# Mutating an antibody Fv against prostaglandin E synthase 3

The target is prostaglandin E synthase 3: MQPASAKWYDRRDYVFIEFCVEDSKDVNVNFEKLTFSCLRGSDNFKHLNEIDLFHCIDSNDCKHKRTDRSIFCCLRKGESGQSWPRLTKERAKLNWLSVDFNNWKDWEDDSDEDMSNFDHFSEDSQNSDDEKMPDLE

The starting Fv, with VH and VL each numbered sequentially: VH: QVQLVQSGAEVKKPGSSVKVSCKASGYTLKYHIIEWVRQAPGQGLEWMGIIMAFPEAEDYNQRFKGRVTITADESTSTAYMELSSLRSEDTAVYYCARRMSDGGGPERLWGQGTLVTVSS VL: DIVMTQTPLSLSVTPGQPASISCRSSQSLVNSSGYTNLHWYLQKPGQSPQLLIYEASNRASGVPDRFSGSGSGTDFTLKISRVEAEDVGVYYCMQRLDPHPTFGQGTKLEIK

The predicted pose of the binder on its target:
């Protein structure tokens, strides 16, 4: 088992993590410990990430969404307004984890936008989407 | 008022190293991203790498094959770019750049540039 | 790397006339949030680059409204409705997706 590649950023109220696994299967996210596991779609290789978070989250108000390219996680911060100097409690460089520079913002200037553009996450247990708006691919 | 001020021009020999500084003036560096871009004489722009001091993170254009090291000191609001094993084709103006506040897009503030000349 | 191709590479324009610069990317520049990561810069002679247009179509602060950007996906255009003398310089498109930013070759704009 290897950890999946992941990138993260934070906002005033949330931490966002993207696990970069294409065509994932058997996705499992445990927000109480923050563990992520899945099977890679191309060969069923198992990914496991165990993340000891820097600060507390409200595990009852966290969500994830699976796409063909990634699994996105939205973690409610236990303490709003608290900037995270890193994702993990331990100061260590992890070769699978990076900052999502393209989504990073100075959220002192972005207090209300972080959820407005965020698709409603559901636990990736949903199996019915009689959705009117088509995905582009 | 707000500006990025880079260190002065340098003349270097092949095989040596250069370290260019980029100091943020007029505000406190906190969650800012600093990027480095170079421009050889008469040529276009080439991205070199990126750093954030808080959270601590950096990334590089692999074209430089580990010759570039980018660091930041948030206590002095200064970022540094060091390029080692210099070659004549590394002669260029080196720029630092950062995003402005409000999340309104990419790098809006650029340093004045630092000419590095590599000659034997 | 995402290849950014600009056309034309140079442009000579009579003052007051329009100008148009094309930029094509080797792959789509729309990210997972639906934003287009295509930006335009102007480098005036002897100066650092300055941002003109971000996210394909938004003018940066202080940029005159004679500048406009359009396009999506892989094909983008910068337009200047009436070229003025201070518009001379080199125009670059830039993308900020995986694995790292890349720039177009530049379009040099001169006044006839």
């Amino acid at each position: 088992m290897q950890p999946a590649s992941a990138k993260w950023y934070d906002r005033r109220d949330y931490v966002f993590i993207e696990f970069c696994v294409e065509d994932s299967k058997d996705v499992n996210v445990n927000f109480e410990k923050l563990t992520f596991s899945c099977l890679r779609g191309s060969d069923n290789f198992k990914h496991l990430n165990e993340i000891d978070l820097f600060h507390c989250i409200d595990s009852n108000d966290c969500k994830h969404k699976r796409t063909d390219r990634s699994i996105f996680c939205c973690l409610r911060k236990g303490e709003s307004g608290q900037s995270w100097p890193r994702l993990t409690k331990e100061r260590a460089k992890l070769n699978w984890l990076s900052v999502d520079f393209n989504n990073w913002k100075d959220w002192e200037d972005d207090s209300d936008e972080d959820m407005s553009n965020f698709d409603h996450f559901s636990e990736d247990s949903q199996n019915s989407d009689d959705e009117k708006m088509p995905d582009l691919e | 008022q707000v500006q990025l001020v880079q260190s002065g021009a340098e003349v270097k020999k092949p095989g040596s190293s250069v370290k260019v500084s980029c100091k943020a003036s007029g505000y406190t560096l906190k969650y800012h991203i600093i990027e480095w871009v170079r421009q050889a004489p008469g040529q276009g722009l080439e991205w070199m790498g990126i750093i954030m001091a808080f959270p601590e993170a950096e990334d590089y254009n692999q074209r430089f094959k580990g010759r570039v090291t980018i660091t930041a000191d948030e206590s002095t609001s200064t970022a540094y770019m060091e390029l080692s094993s210099l070659r004549s084709e590394d002669t260029a103006v080196y720029y630092c750049a950062r995003r402005m506040s409000d999340g309104g897009g990419p790098e809006r503030l650029w340093g004045q540039g630092t000419l590095v000349t590599v000659s034997s | 790397d995402i290849v950014m191709t600009q056309t034309p590479l140079s442009l000579s324009v009579t003052p007051g006339q329009p100008a148009s610069i094309s930029c094509r990317s080797s792959q789509s520049l729309v990210n997972s949030s639906g934003y287009t990561n295509l930006h335009w810069y102007l480098q005036k002679p002897g100066q650092s680059p300055q941002l003109l247009i971000y996210e394909a179509s938004n003018r940066a602060s202080g940029v005159p409204d004679r500048f406009s950007g359009s396009g999506s996906g892989t094909d983008f255009t910068l337009k200047i409705s009436r070229v003025e003398a201070e518009d001379v310089g080199v125009y670059y498109c830039m993308q900020r997706l995986d694995p790292h930013p890349t720039f177009g070759q530049g379009t040099k704009l001169e006044i006839k």

Every structure and outcome described here is a computed prediction, and none comes from an experiment.

## The VH loops and the VL edge of the interface

The first mutant changes VH Tyr31 to Ile, Ile50 to Tyr, Phe54 to Arg and Asp102 to Leu. In the starting design, which serves as the initial reference, Tyr31 hydrogen-bonds to target Ser83 and rests on target Trp104. Ile50 touches target Phe101, Phe54 covers target Ser83, Trp84 and Pro85, and Asp102 has no lasting contact.

Predicted affinity falls sharply, and the Fv cannot be placed reliably on the target. Putting a charge on a largely nonpolar patch may contribute, but the four mutations cannot be judged separately.

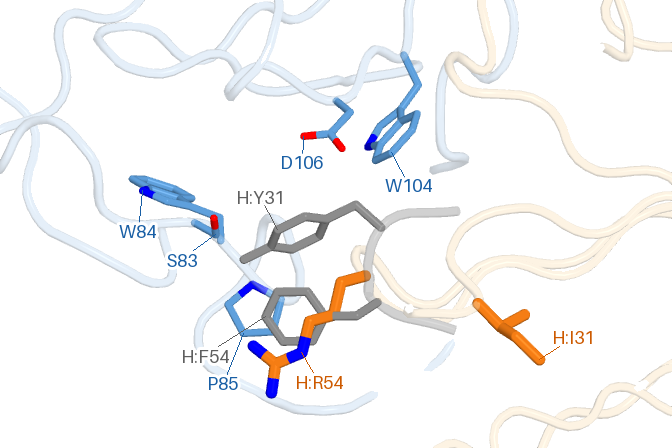
VH Phe54 to Arg and Tyr31 to Ile are overlaid on the earlier pose, with old side chains gray, new ones orange, and target Ser83, Trp84, Pro85, Trp104 and Asp106 blue. Only one of the repeated predictions is pictured each time, with dashes for its possible hydrogen bonds; the text follows the consensus of the predictions, so the two can differ.

VL Pro99 to Thr replaces a CDR-L3 residue that makes no consistent contact. This mutant comes out ahead in the prediction and becomes the reference. The Fv shifts, Thr99 settles against target Phe101, and the backbones of VL Leu97 and Asp98 gain hydrogen bonds to target Asn102. Proline restricts the backbone, so removing it plausibly lets the loop fit this surface.

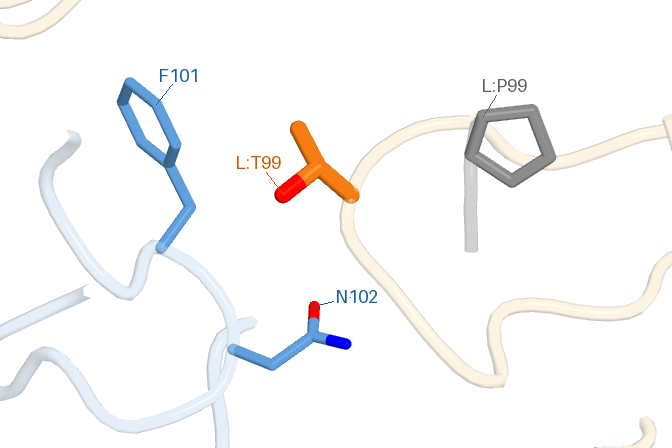
VL Pro99 to Thr is shown by target Phe101 and Asn102, with the old binder overlaid on the new pose.

## CDR-H2 and the patch around target Pro85

VH Pro55 to Val alters a residue nestled among target Trp8, Pro85, Val99 and Trp104. Predicted affinity rises, and the reference now carries both VH Val55 and VL Thr99.

Valine touches the same residues in a shifted pose. The VH Glu56 backbone gains a hydrogen bond to target Lys93, while VH Glu58 loses its salt bridge to that lysine. Backbone bonds from VH Ser101 to target Asp106 and from VL Leu97 to target Asn102 also disappear. These trades do not clearly explain the gain, though branched valine may fit the nonpolar patch more snugly.

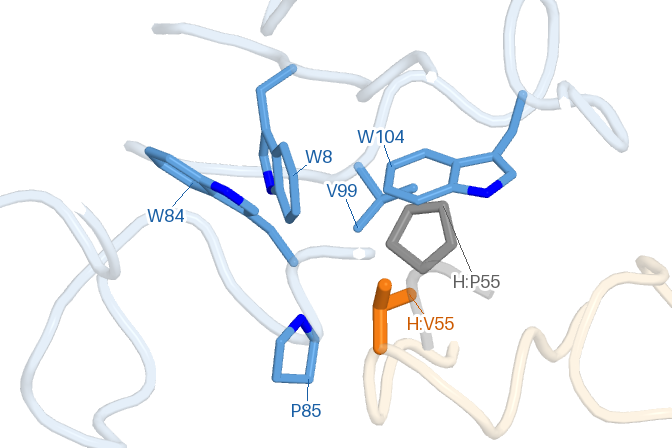
VH Pro55 to Val is shown among target Trp8, Trp84, Pro85, Val99 and Trp104.

Next door, VH Phe54 to Leu removes the ring lying across target Ser83, Trp84 and Pro85. The mutant comes out far behind in the prediction. Leucine only grazes target Pro85 and Trp104, the pose moves, and VH Glu56 loses its backbone bond to target Lys93. Hydrophobicity alone seems insufficient here, and the patch probably needs a broad, flat partner.

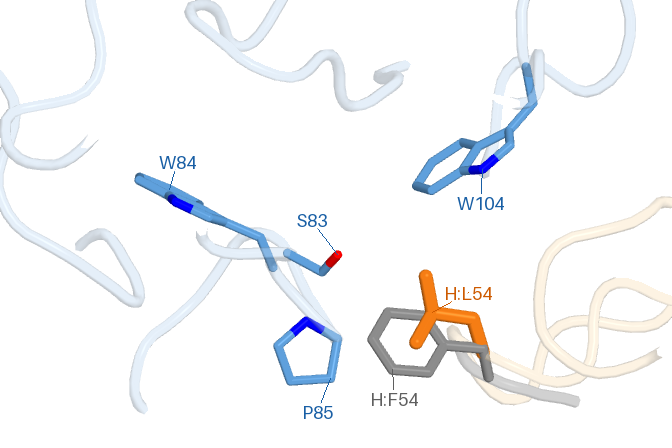
VH Phe54 to Leu is shown with target Ser83, Trp84, Pro85 and Trp104.

## Both chains around target Phe101 and Asn102

One mutant combines VH Tyr31 to Leu, Phe54 to Ile and Arg99 to Leu with VL Arg96 to Asn. In the reference, Tyr31 now rests on target Asp106, and Phe54 covers its usual patch. Arg99 hydrogen-bonds to target Asn102 and the backbone of target Phe101, while Arg96 meets that asparagine through packing and a backbone bond.

Predicted affinity falls steeply. VH Leu31 has no stable contact, and VH Ile54 and Leu99 merely brush target Pro85 and Phe101, respectively. VL Asn96 keeps the backbone bond. Lost packing and hydrogen bonds probably outweigh a new contact between VH His32 and target Lys105.

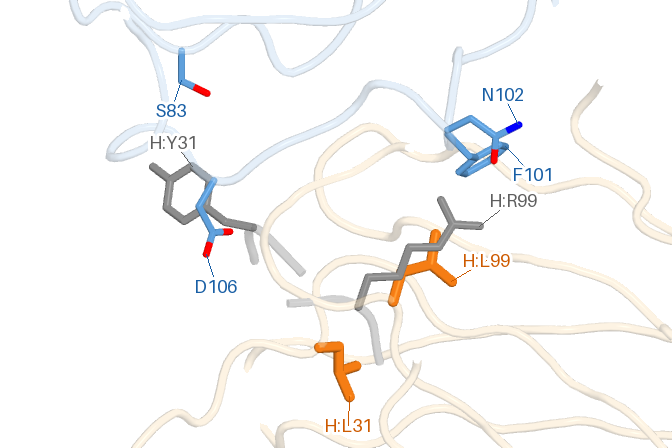
VH Arg99 to Leu and Tyr31 to Leu are shown with target Ser83, Phe101, Asn102 and Asp106.

VH Phe54 to Ile appears again, with VH Glu56 to Ile, VL Arg96 to Leu and VL Asp98 to Arg. Besides the contacts of Phe54 and Arg96, this involves the salt bridges from Glu56 to target Arg91 and from Asp98 to target Lys7.

The prediction puts this mutant far behind. Both bridges vanish, VH Ile54 hardly reaches target Pro85, and VL Arg98 sits near the like-charged target Arg69. The shifted pose gains bonds elsewhere, but these apparently cannot offset poorer packing and charge pairing.

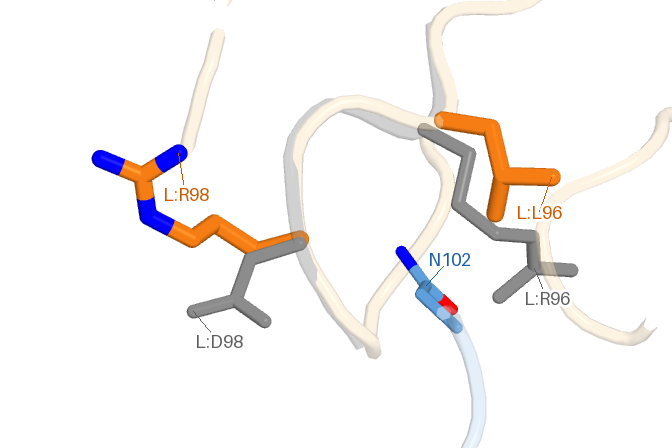
VL Asp98 to Arg and Arg96 to Leu are shown by target Asn102, with the old binder overlaid on the new pose.

Another mutant takes VH Glu56 to Tyr, along with VL Val30 to Gln, Ser32 to Trp and Thr99 to Phe. Beforehand, Glu56 holds target Arg91 and Lys93, Val30 skims target Arg69, Ser32 hydrogen-bonds to target Glu18, and Thr99 lies against target Phe101.

Predicted affinity falls a long way, and no dependable pose emerges. All four replacements are larger, so crowding is a possible cause, as is the loss of the acid at VH position 56.

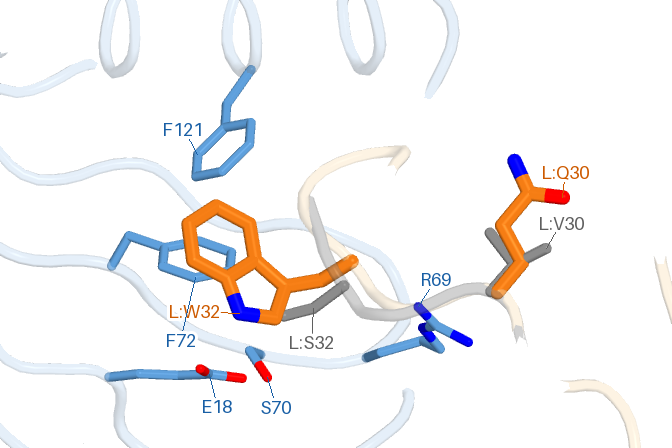
VL Ser32 to Trp and Val30 to Gln are overlaid on the earlier pose near target Glu18, Arg69, Ser70, Phe72 and Phe121.

The next set is VH Tyr31 to Thr, VH Met52 to Trp, VL Leu97 to Tyr and VL Thr99 to Leu. Met52 sits against target Phe101 and Trp104, and Thr99 shares that phenylalanine. Tyr31 touches target Asp106, and Leu97 just reaches target Asn102.

This mutant also comes out far behind in the prediction, without a trustworthy pose. Tryptophan may be too bulky beside the target's aromatic rings, although its effect is not isolated.

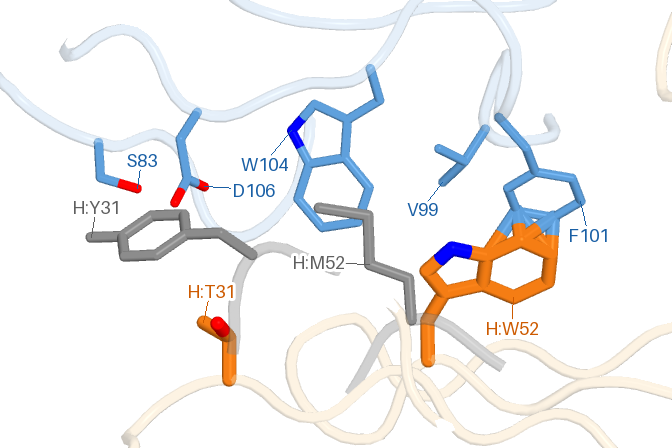
VH Met52 to Trp and Tyr31 to Thr are shown with target Ser83, Val99, Phe101, Trp104 and Asp106.

## The target's basic residues and neighboring packing

VL Asp98 to Ser removes the charge that pairs with target Lys7. Predicted affinity falls. The salt bridge is gone, although in the shifted pose the backbones of VL Ser98 and Leu97 bond to target Asn102. The charge pair seems worth more than those bonds, at least when nothing else is mutated.

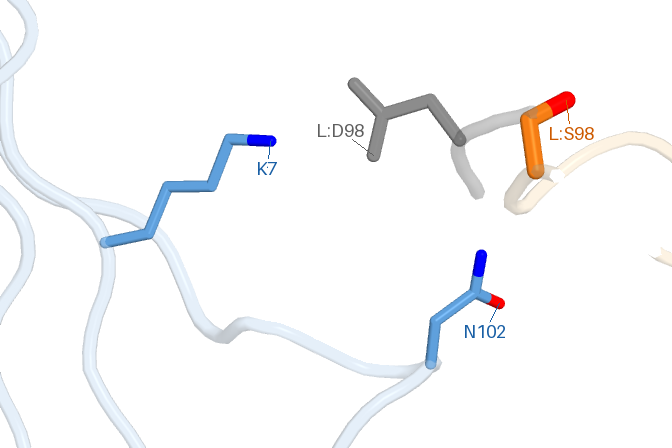
VL Asp98 to Ser is shown with target Lys7 and Asn102.

VH Phe54 to His puts a different ring against target Ser83, Trp84 and Pro85. In the prediction, the mutant comes out far behind. Histidine touches and hydrogen-bonds to the serine but gives up the tryptophan and proline, and the VH Glu56 bond to target Lys93 is lost. Taken with the leucine mutant, this suggests that the site needs a side chain that is both broad and nonpolar.

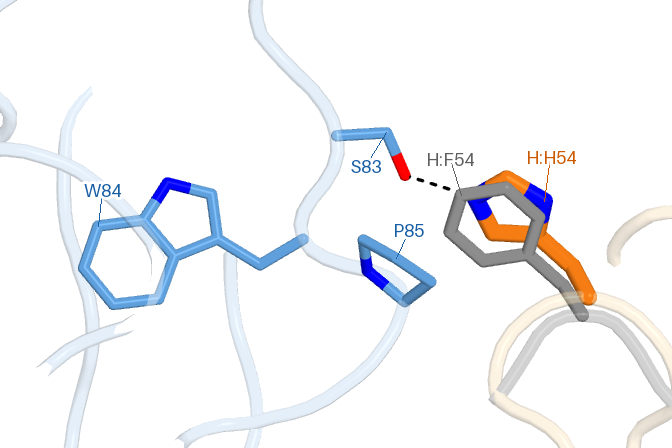
VH Phe54 to His is shown with target Ser83, Trp84 and Pro85.

VH Glu56 to Val replaces the residue that forms a salt bridge with target Arg91 and a backbone bond to target Lys93. Predicted affinity falls heavily. Valine finds no steady partner, and as the pose moves, VH Met52 and Arg99 lose contacts with target Phe101 and VH Val55 leaves target Val99. The glutamate probably anchors the loop and so positions its neighbors.

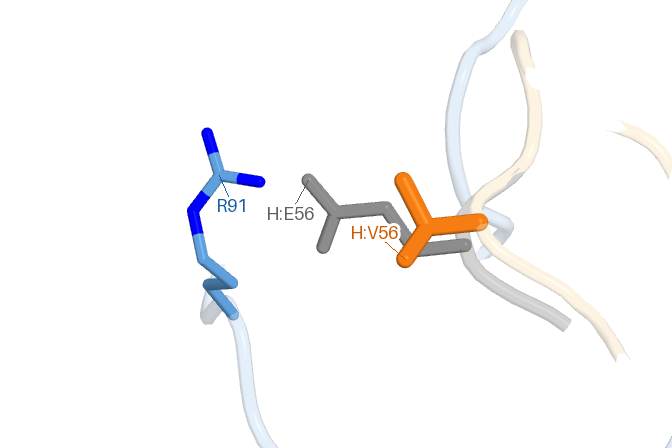
VH Glu56 to Val is shown beside target Arg91.

Four side chains shrink together in the next mutant: VH Val55 to Ala, VH Glu56 to Asp, VH Arg99 to Lys and VL Arg96 to Ala. Val55 fills the patch beside target Trp8, Glu56 holds target Arg91 and Lys93, and both arginines engage target Asn102.

The combination comes out far behind in the prediction. VH Asp56 retains the glutamate's bonds, but VH Ala55 only skims target Pro85 and Val99, and VH Lys99 misses the backbone of target Phe101. The VL Asp98 salt bridge also breaks. Reduced bulk and reach are likely causes, and keeping an acid at VH position 56 is evidently not enough.

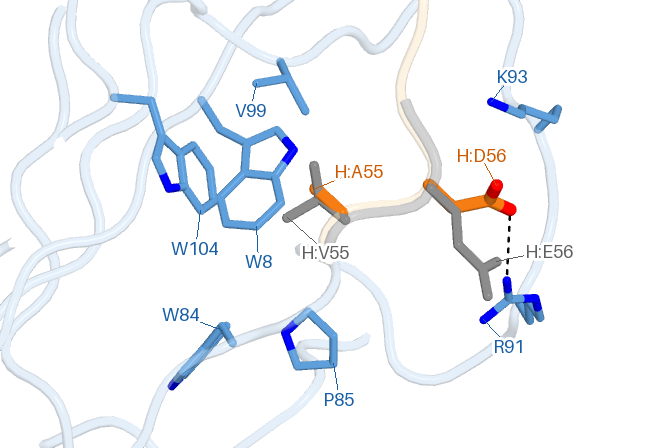
VH Val55 to Ala and Glu56 to Asp are shown with target Trp8, Pro85, Arg91, Lys93, Val99 and Trp104.

## The flanks of CDR-H2 and the CDR3 loops

VH Met52 to Leu and Ala53 to Pro are paired with VL Ser33 to Asp and Asp98 to Pro. Met52 contacts target Phe101 and Trp104, Asp98 pairs with target Lys7, and the other two have no regular partner.

Predicted affinity is essentially unchanged, so the reference stays. VH Leu52 preserves the methionine's packing, while VH Pro53 and VL Asp33 remain unengaged. VL Pro98 forfeits the salt bridge and VL Thr99 leaves target Phe101, but VH His32 gains a hydrogen bond to target Asp106. Loss of the bridge can apparently be compensated.

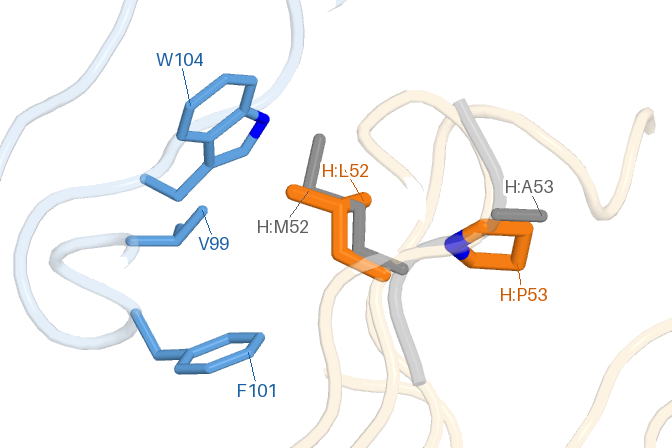
VH Met52 to Leu and Ala53 to Pro are shown with target Val99, Phe101 and Trp104.

VH Glu58 to Thr changes a residue in only glancing contact with target Lys93 and Phe101. The mutant comes out behind in the prediction. Threonine still grazes the phenylalanine, but VH Glu56 loses its backbone bond to the lysine. A nearby negative charge may help position that lysine even without a persistent salt bridge.

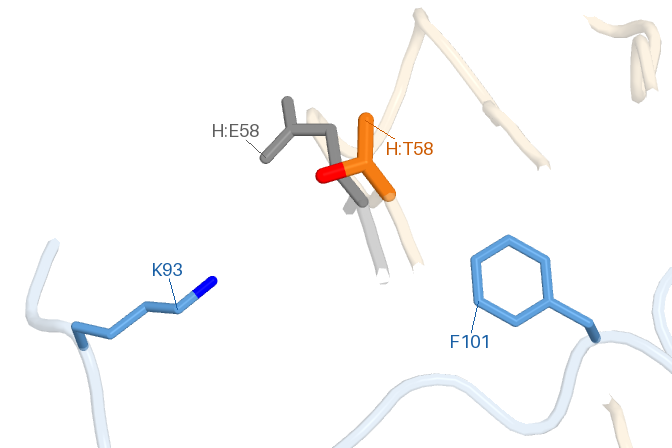
VH Glu58 to Thr is shown with target Lys93 and Phe101.

VL Arg96 to Lys keeps the charge of a residue that leans on target Asn102 and bonds to it through the backbone. The prediction puts the mutant level with the reference, which is retained. Lysine scarcely touches the asparagine, while the shifted pose lets VH Tyr31 hydrogen-bond to target Ser83. The loss and gain may cancel.

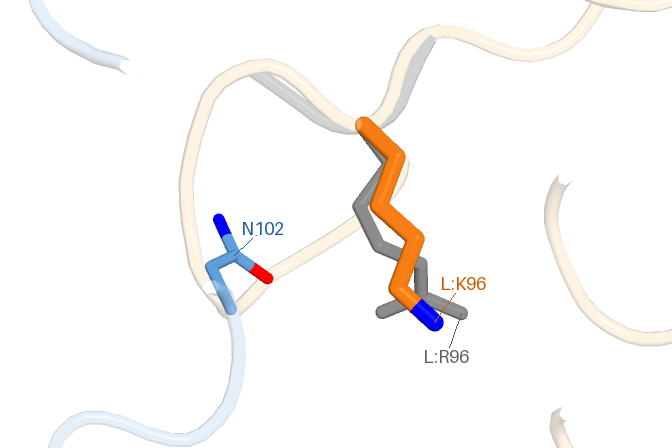
VL Arg96 to Lys is shown by target Asn102, with the old binder overlaid on the new pose.

VH Met52 to Leu returns with VH Gly105 to Asn, VH Pro106 to Ala and VL Asp98 to Glu. Met52 lies on target Phe101 and Trp104, and Asp98 pairs with target Lys7. Neither CDR-H3 residue has a sustained contact.

Predicted affinity rises, and all four mutations enter the reference. VH Leu52 keeps the packing, VH Asn105 hydrogen-bonds to the backbone of target Asn102, and VH Ala106 stays unengaged. In the shifted pose, VL Glu98 holds the salt bridge while its backbone and that of VL Leu97 bond to target Asn102. The longer acid may allow both interactions at once, but no single mutation can take the credit.

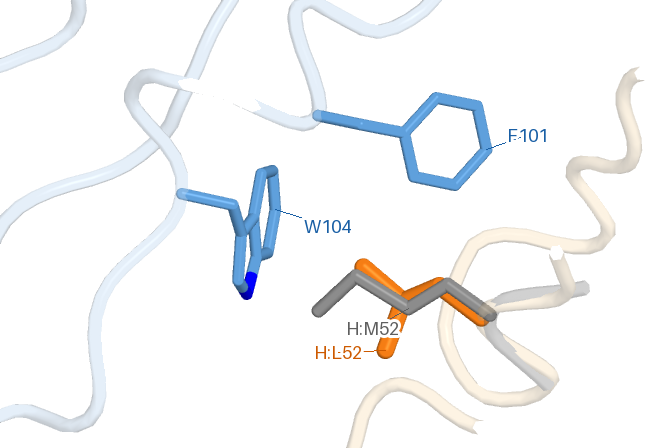
VH Met52 to Leu is shown against target Phe101 and Trp104.

## The whole interface

This last reference is the best design overall and comes out far ahead of the start in the prediction. It carries VH Leu52, Val55, Asn105 and Ala106, together with VL Glu98 and Thr99.

Its sequence is: VH: QVQLVQSGAEVKKPGSSVKVSCKASGYTLKYHIIEWVRQAPGQGLEWMGIILAFVEAEDYNQRFKGRVTITADESTSTAYMELSSLRSEDTAVYYCARRMSDGGNAERLWGQGTLVTVSS VL: DIVMTQTPLSLSVTPGQPASISCRSSQSLVNSSGYTNLHWYLQKPGQSPQLLIYEASNRASGVPDRFSGSGSGTDFTLKISRVEAEDVGVYYCMQRLETHPTFGQGTKLEIK

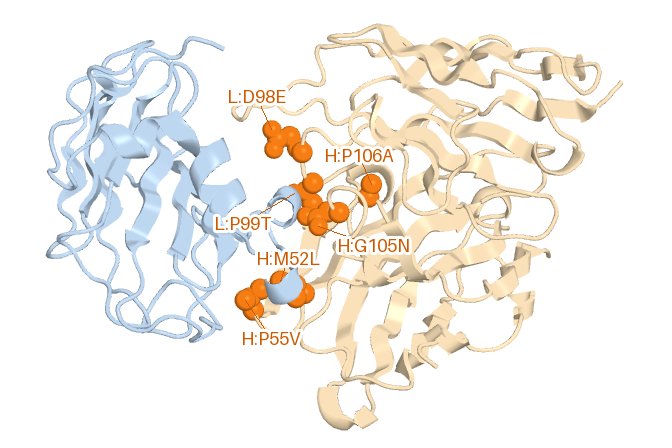
The final complex is shown with the target pale blue, the binder pale orange, and side chains that differ from the start as orange spheres.

The predictions favor a nonpolar core built around CDR-H2. VH position 54 is best served by phenylalanine over target Ser83, Trp84 and Pro85, and position 55 by valine among target Trp8, Pro85, Val99 and Trp104. Leucine or methionine suits VH position 52, which joins VH Ile33, Ile50 and Ala57 and VL Thr99 around target Phe101.

Around that core, they favor acids facing the target's basic residues: VH Glu56 at target Arg91, VH Glu58 near target Lys93 and, less strictly, an acid at VL position 98 for target Lys7. The favored design also uses VH Arg99 and Asn105 to hydrogen-bond to the target backbone, and the CDR-L3 backbone to hold target Asn102.

The clearest things to avoid, according to the predictions, are a smaller or more polar residue at VH position 54 and loss of the acids at VH positions 56 and 58. Adding several bulky side chains or trimming several contact residues at once is also disfavored, although those mutants do not reveal which mutation is responsible.